Side-chain swaps in a minibinder against an NYN domain-containing protein

How do you cover a hydrophobic surface that is interrupted by charged side chains? That is the problem posed by this site on an NYN domain-containing protein, where leucines, isoleucines and valines lie among arginines, lysines and aspartates. Burying a nonpolar group generally pays, while burying a charge without a partner carries a cost.

The target sequence, which may be one domain of the protein, is: MPGLFIFMEKRRAIIFIDGSNFYHNSKSLINKPSKIDFKSLSKFICDNFKLELKEIRYYNAVPDISDNETIYYKHMGFLDRLKKQGIIVEERKLKKIKELKIKIEKGIDVMIASEMIRKTLVEKKCEVCILISGDADFIPAMQIIKDAGYEVIICSPRYGFSNELRQGKFRYLVLKKEDLEKCS

We start from this helical minibinder of 67 residues: MEEVARNAMKVLDVINALEDGKPPKEMGRKFKRLRQRHPRGFNAAMYVVNKASPQLAALVYKLAREA

Predicted complex (target, then binder):
């Protein structure tokens, strides 16, 4: 039994997965990105940085069923499998805002950004956000979190992993083929 | 720094509510209030939003102006 008075507390991490970005960036590296076990991958990343894995969140835009019913149901089946692993799945549907502004395509990046700030500053559920995305569009949000005294670590396959992210002041991990295969 | 981040989050939350289908006029009033009361947080949020979607940023400014 560890002593109650001697703790080496790991910082707590929440994983934020940009689903479409990860799929796009990994599909040339591995045959079926949908076979990635995100629970295993998240554990691997947290172990690498000596962090306590608190929660895994997967962010995705829901495909329109009217475009292709088969693709829609395959996608929903995939999301259901993630949920059964205890992964929190967040979805964005294009609704009335689409009819007001047909150029507004998605708000997944805004959703991820606000949730990273909420989980750190408001809910205080983690000290570290692990963002699985190669998209440099997250840099303003990552800077807000860093300036507030929290950390964002970014992880992506090399393909599609923005140079700006890797040249900045953020810790990062390039996810290699063997890393992904071990988590398949 | 924490206050700026918290206020930026409030702006992003209104944007998320807008995209979830909340009434644009109501959201516009919230944007206007946040812009007036917390301009640094509002501007930080708009930097995030503009990087992700210039069209969404334009809509936020429009709704705030018309409120």
């Amino acid at each position: 039994m560890p002593g109650l008075f001697i703790f080496m507390e790991k910082r707590r991490a929440i994983i934020f997965i940009d689903g479409s970005n990860f799929y796009h960036n990994s599909k040339s590296l591995i045959n079926k990105p949908s076979k990635i076990d995100f629970k295993s991958l998240s554990k691997f990343i947290c172990d690498n940085f000596k962090l306590e894995l608190k929660e895994i969140r997967y962010y995705n835009a829901v495909p329109d069923i009217s475009d292709n019913e088969t693709i829609y149901y395959k996608h929903m089946g995939f999301l259901d499998r993630l949920k059964k692993q205890g992964i929190i799945v967040e979805e964005r549907k294009l609704k009335k805002i689409k009819e007001l502004k047909i150029k507004i395509e998605k708000g997944i990046d805004v959703m991820i950004a606000s949730e990273m700030i909420r989980k750190t500053l408001v809910e205080k559920k983690c000290e570290v956000c692990i963002l699985i995305s190669g998209d440099a569009d997250f840099i303003p949000a990552m800077q807000i979190i860093k300036d507030a005294g929290y950390e964002v670590i970014i992880c992506s396959p090399r393909y599609g992993f923005s140079n700006e992210l890797r040249q900045g002041k953020f810790r990062y991990l390039v996810l290699k083929k063997e890393d992904l295969e071990k988590c398949s | 720094m924490e206050e700026v981040a918290r206020n930026a989050m409030k702006v992003l939350d209104v944007i998320n509510a807008l995209e979830d289908g909340k009434p644009p006029k109501e959201m516009g009033r919230k944007f206007k209030r946040l812009r007036q009361r917390h301009p640094r947080g509002f501007n930080a949020a708009m930097y995030v939003v503009n990087k992700a979607s210039p069209q969404l940023a334009a809509l936020v400014y429009k709704l705030a102006r018309e409120a």

All the structures and effects on binding described here come from a structure prediction model, and none is a laboratory measurement. Every swap is made in the binder, and residues numbered 92 and above belong to the target.

We begin with K51R, which ranks higher than the starting design. The lysine, in helix 3, rests against the target's D137 and P140. Arginine keeps those contacts, adds salt bridges to D137 and E164, and hydrogen bonds to the backbone of A136. Its broad guanidinium group probably suits this acidic patch because it can engage several acceptors at once. We carry K51R forward.

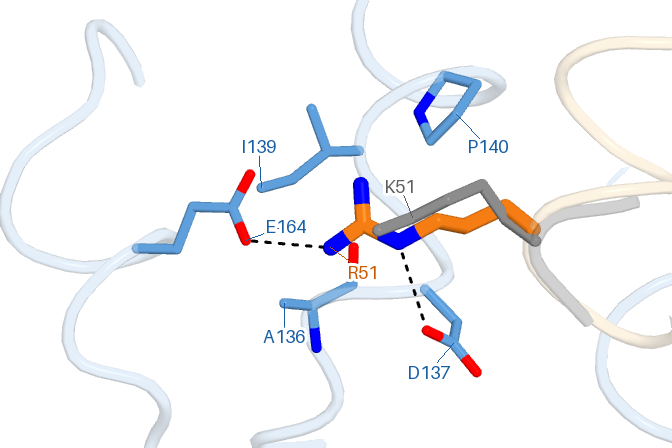
K51R beside target A136, D137, P140 and E164, with the old side chain in gray, the new one in orange and target residues in blue. In every panel, a dashed line is a polar contact in that particular model; some don't hold up in repeat predictions, and the text doesn't count them.

L18V ranks about level with the best design so far. Leucine in helix 1 lies against the target's I97, which the shorter valine only grazes. That contact seems to be worth little, and we stay with leucine.

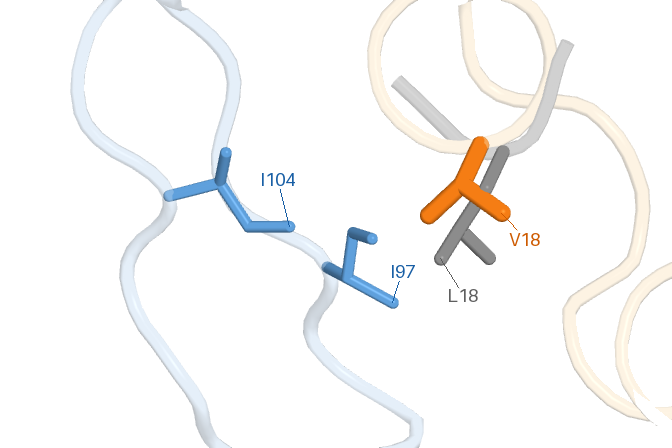
L18V with target I97 and I104.

N16W is strongly disfavored by the calculation. From helix 1, the asparagine hydrogen bonds to the target's R92 and S114. Tryptophan gives up those bonds and leans on M111 instead. The likely lesson is that this spot needs a compact polar group, and that a large ring cannot make up for losing it.

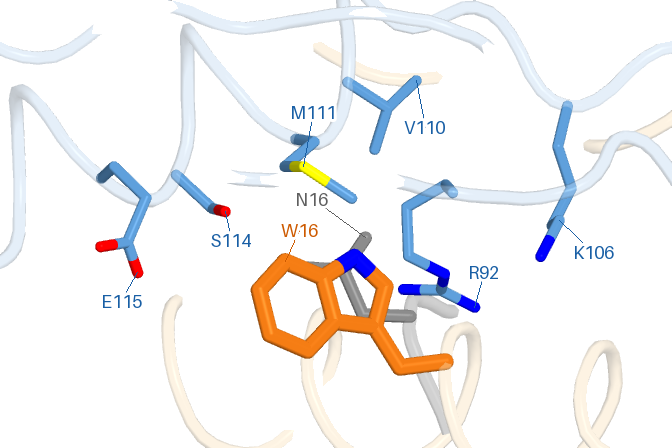
N16W with target R92, M111 and S114.

E2W is predicted to weaken binding. The glutamate near the start of helix 1 touches the target's L121, and so does the tryptophan, so the direct contact explains little. One possibility is that a negative charge is useful here, with the target's K124 nearby.

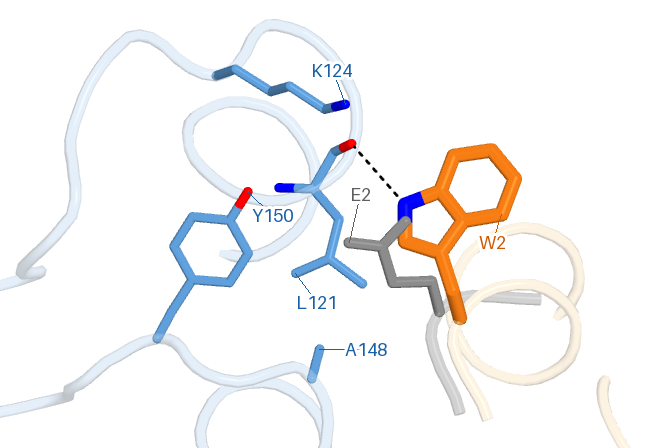
E2W with target L121 and K124.

At the same position, E2S ranks lower. Serine makes no lasting contact with the target, and the binder's M9 loses touch with V122. Since a large and a small neutral replacement both fall short, the missing charge is a plausible common cause. We keep the glutamate.

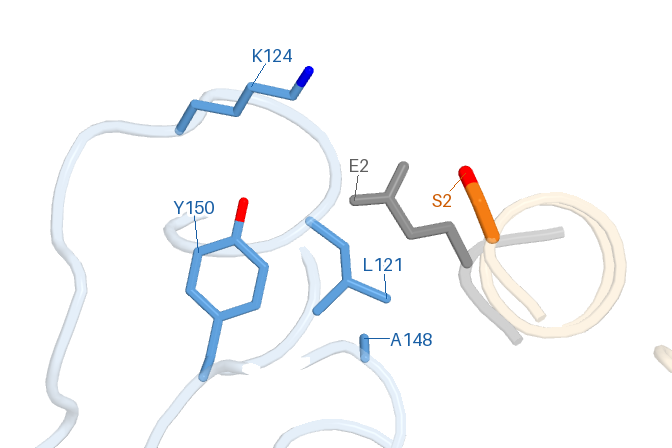
E2S with target L121 and K124.

A52I is favored by the calculation. Alanine in helix 3 hardly reaches the target's D109 and D137, whereas isoleucine settles against both, along with K106 and V110. The branched side chain appears to fill space that a methyl group leaves open, and even charged neighbors offer carbon atoms to lean on. Some contacts elsewhere lapse, including that of the binder's A44 with I144, but this mutant becomes the best design so far.

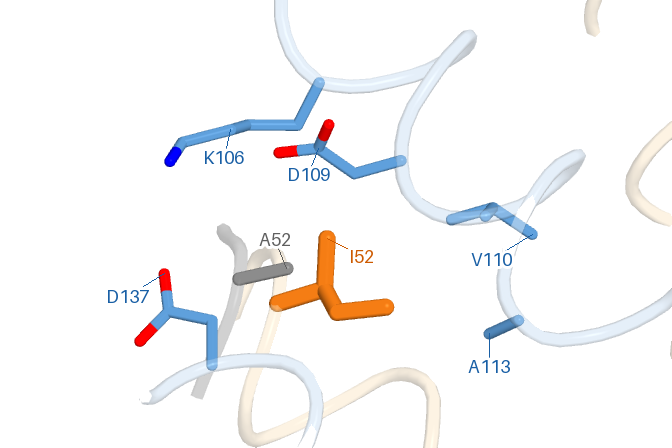
A52I with target K106, D109, V110 and D137.

M1R leaves the ranking essentially unchanged. The binder's first residue lies against the target's D147 as methionine and only brushes it as arginine. You might expect a salt bridge, but none appears, perhaps because the chain end is mobile. Methionine stays.

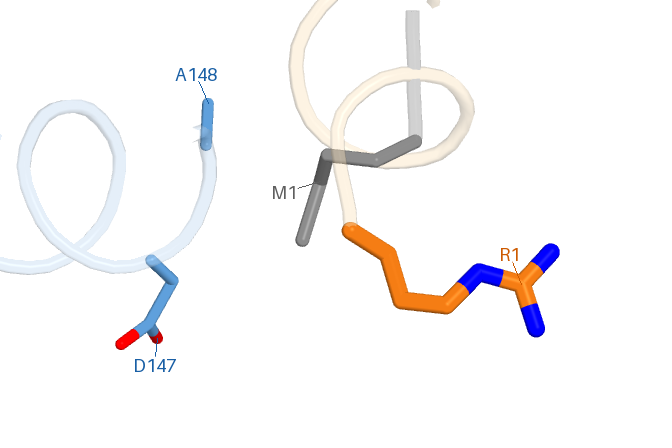
M1R with target D147 and A148.

Y47I is neither favored nor disfavored. Tyrosine and isoleucine both sit against the target's P140 from helix 3, which suggests that the aromatic ring and its hydroxyl add nothing special. The swap is not kept.

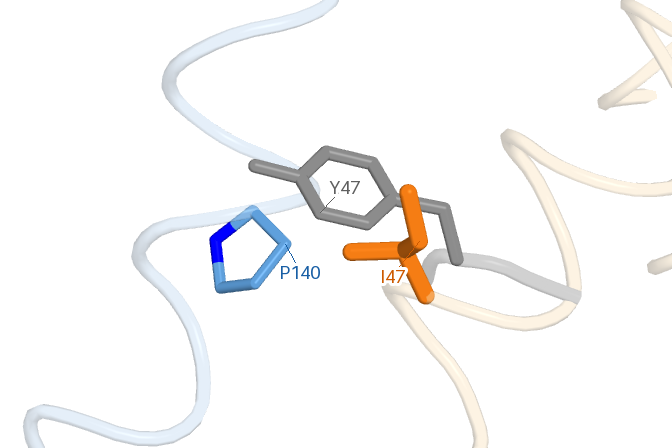
Y47I with target P140.

R51F ranks lower than the best design so far. Phenylalanine still covers the target's D137 and P140, but it cannot form the salt bridges to D137 and E164 or the hydrogen bond to the backbone of A136. Taken with the lysine comparison, this points to polar bonding as the source of arginine's advantage.

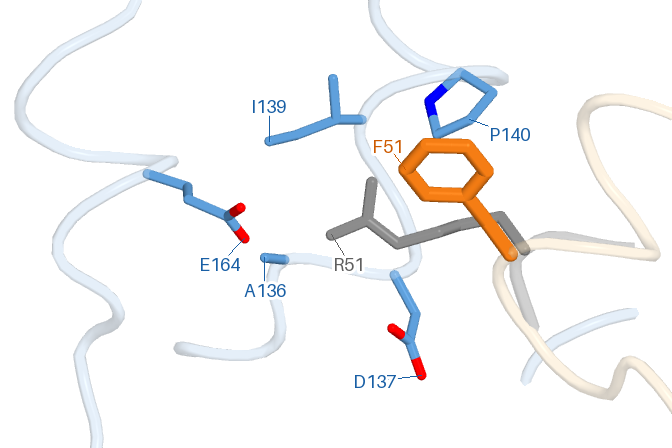
R51F with target A136, D137, P140 and E164.

With L18A, predicted binding stays about the same. In the best design so far, the leucine only skims the target's I97, and alanine does likewise. A few contacts shift elsewhere with no net effect. Position 18 looks tolerant of smaller side chains, and we leave it alone.

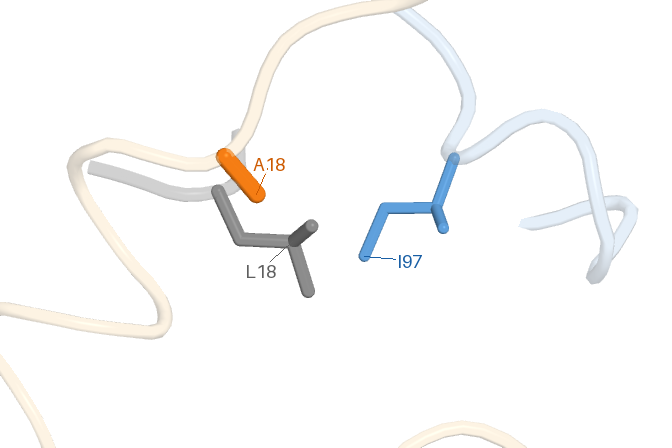
L18A with target I97.

L56F is disfavored. Leucine in helix 4 nestles against the target's I104, while phenylalanine loses that contact and makes only glancing ones with G107 and V110. Both side chains are hydrophobic, so the trouble is probably the shape of the rigid, flat ring.

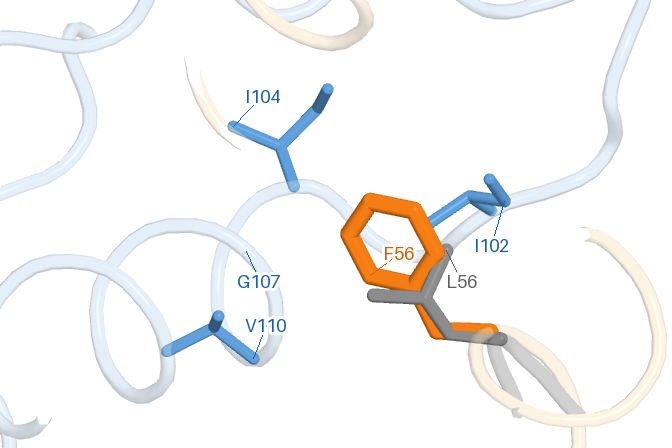
L56F with target I102, I104, G107 and V110.

Q55D makes no clear difference to the ranking. Glutamine in helix 4 touches the target's I102, and the shorter aspartate finds no regular partner. That contact appears dispensable, though nothing is gained by removing it, so glutamine remains.

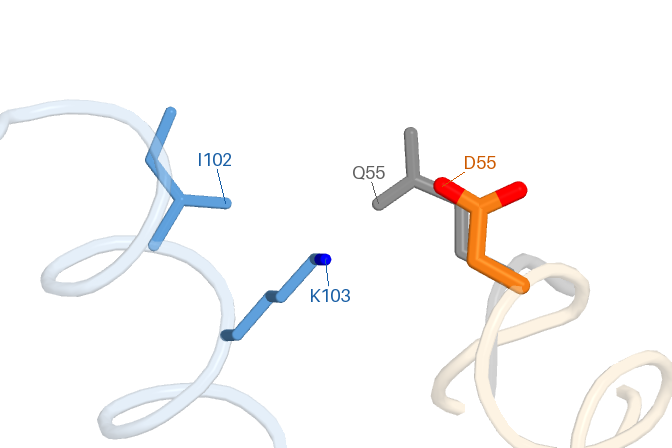
Q55D with target I102 and K103.

For M9Q, the calculation predicts weaker binding. Methionine reaches from helix 1 across the target's S114, I117, R118 and V122. Glutamine is similar in length and even adds a hydrogen bond to S114, but it loses I117. Presumably the new bond does not repay the cost of putting an amide where a nonpolar side chain fits.

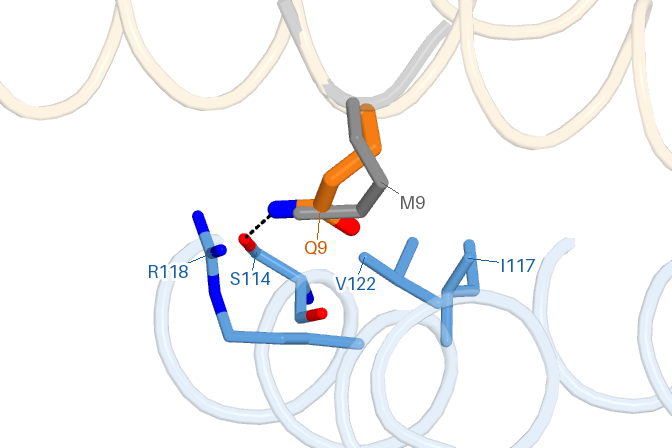
M9Q with target S114, I117, R118 and V122.

Y47A ranks alongside the best design so far. Alanine retains only a trace of the tyrosine's contact with the target's P140. Together with the isoleucine mutant, this suggests that position 47 contributes little despite being at the interface. Tyrosine stays in place.

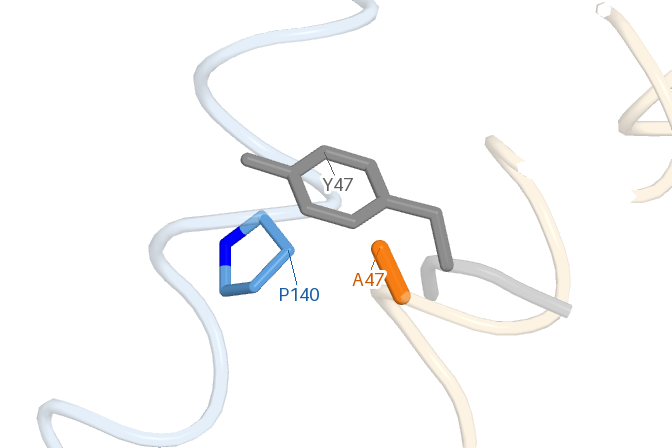
Y47A with target P140.

M1W has little effect on predicted binding. Tryptophan trades the methionine's contact with the target's D147 for one with A148. Neither positive charge nor aromatic bulk seems to matter at this end of the binder, and we keep methionine.

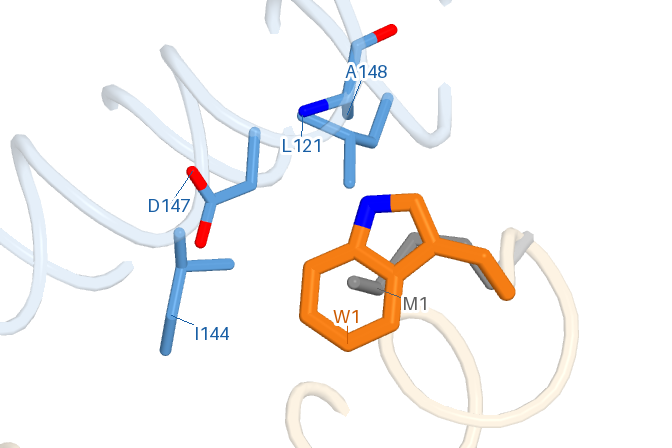
M1W with target D147 and A148.

E19L is predicted to strengthen binding. Glutamate in helix 1 forms a salt bridge with the target's R92. Leucine gives up the bridge, still lies along R92, and now also reaches V110. The added nonpolar contact may outweigh the lost charge pair, particularly as the binder's D20 still supplies R92 with an acidic partner. E19L joins K51R and A52I in the best design so far.

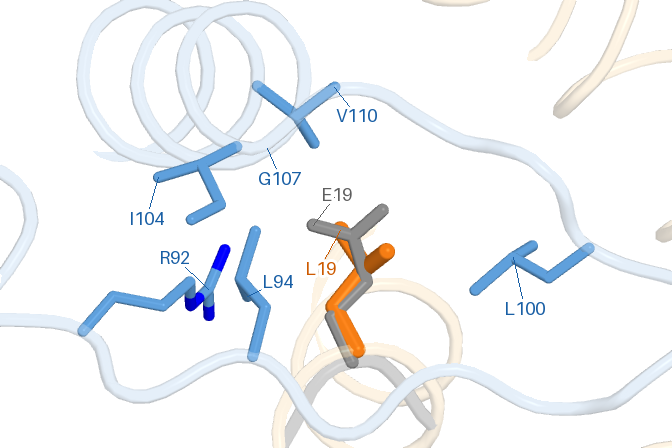
E19L with target R92 and V110.

R6T comes out about even in the ranking. Both arginine and threonine make only faint contact with the target's V122 from helix 1, so there appears to be little to gain or lose. We retain the arginine.

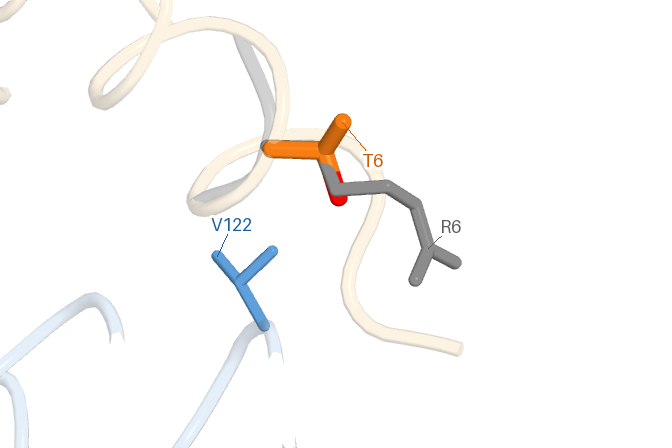
R6T with target V122.

L56N ranks far lower. In the best design so far, the leucine rests on the target's I102. Asparagine turns instead to K103 and hydrogen bonds to its backbone, while over in helix 1 the binder's N16 and L19 lose their contacts with R92. Removing the aliphatic side chain may therefore disturb how the binder sits more widely. As with phenylalanine, the replacement misses the isoleucines of this target loop.

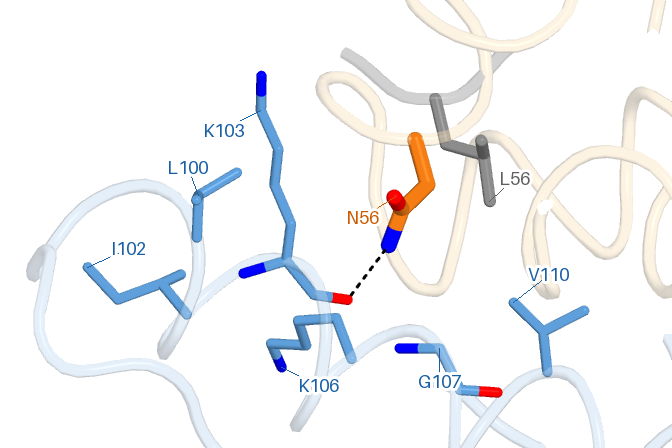
L56N with target L100, I102 and K103.

The best design overall combines E19L/K51R/A52I. It ranks far higher than the start, and its interface is predicted with confidence.

Its sequence is: MEEVARNAMKVLDVINALLDGKPPKEMGRKFKRLRQRHPRGFNAAMYVVNRISPQLAALVYKLAREA

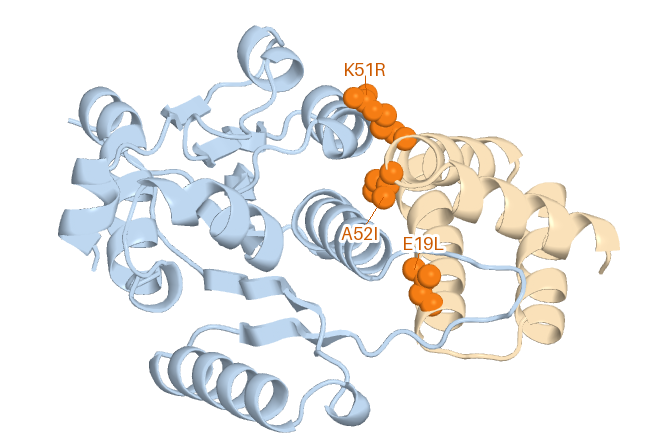
The whole final complex, with the target in pale blue, the binder in pale orange and the side chains of E19L/K51R/A52I as orange spheres.

So what does this target want from a binder? Along helix 1, the predictions favor a mixed face: a nonpolar methionine at position 9 against the target's I117 and V122, a compact amide at 16 for hydrogen bonds to R92 and S114, and leucine at 19 against R92 and V110. They also prefer glutamate at position 2, which pairs with the target's K124 in the final model. The binder's D13 and D20 form modelled salt bridges with R118 and R92, although no mutant tests them.

On helices 3 and 4, the predictions favor arginine at position 51 for the target's D137 and E164, a branched hydrophobic residue at 52 beside D109 and V110, and leucine at 56 against the loop bearing I102 and I104. Binder positions 1, 6, 18, 47 and 55 are indifferent to the swaps tried. What the calculation disfavors is aromatic bulk at 16, 51 or 56, a polar amide at 9 or 56 even when it gains a hydrogen bond, and loss of the acid at 2, with the heaviest penalties for tryptophan at 16 and asparagine at 56.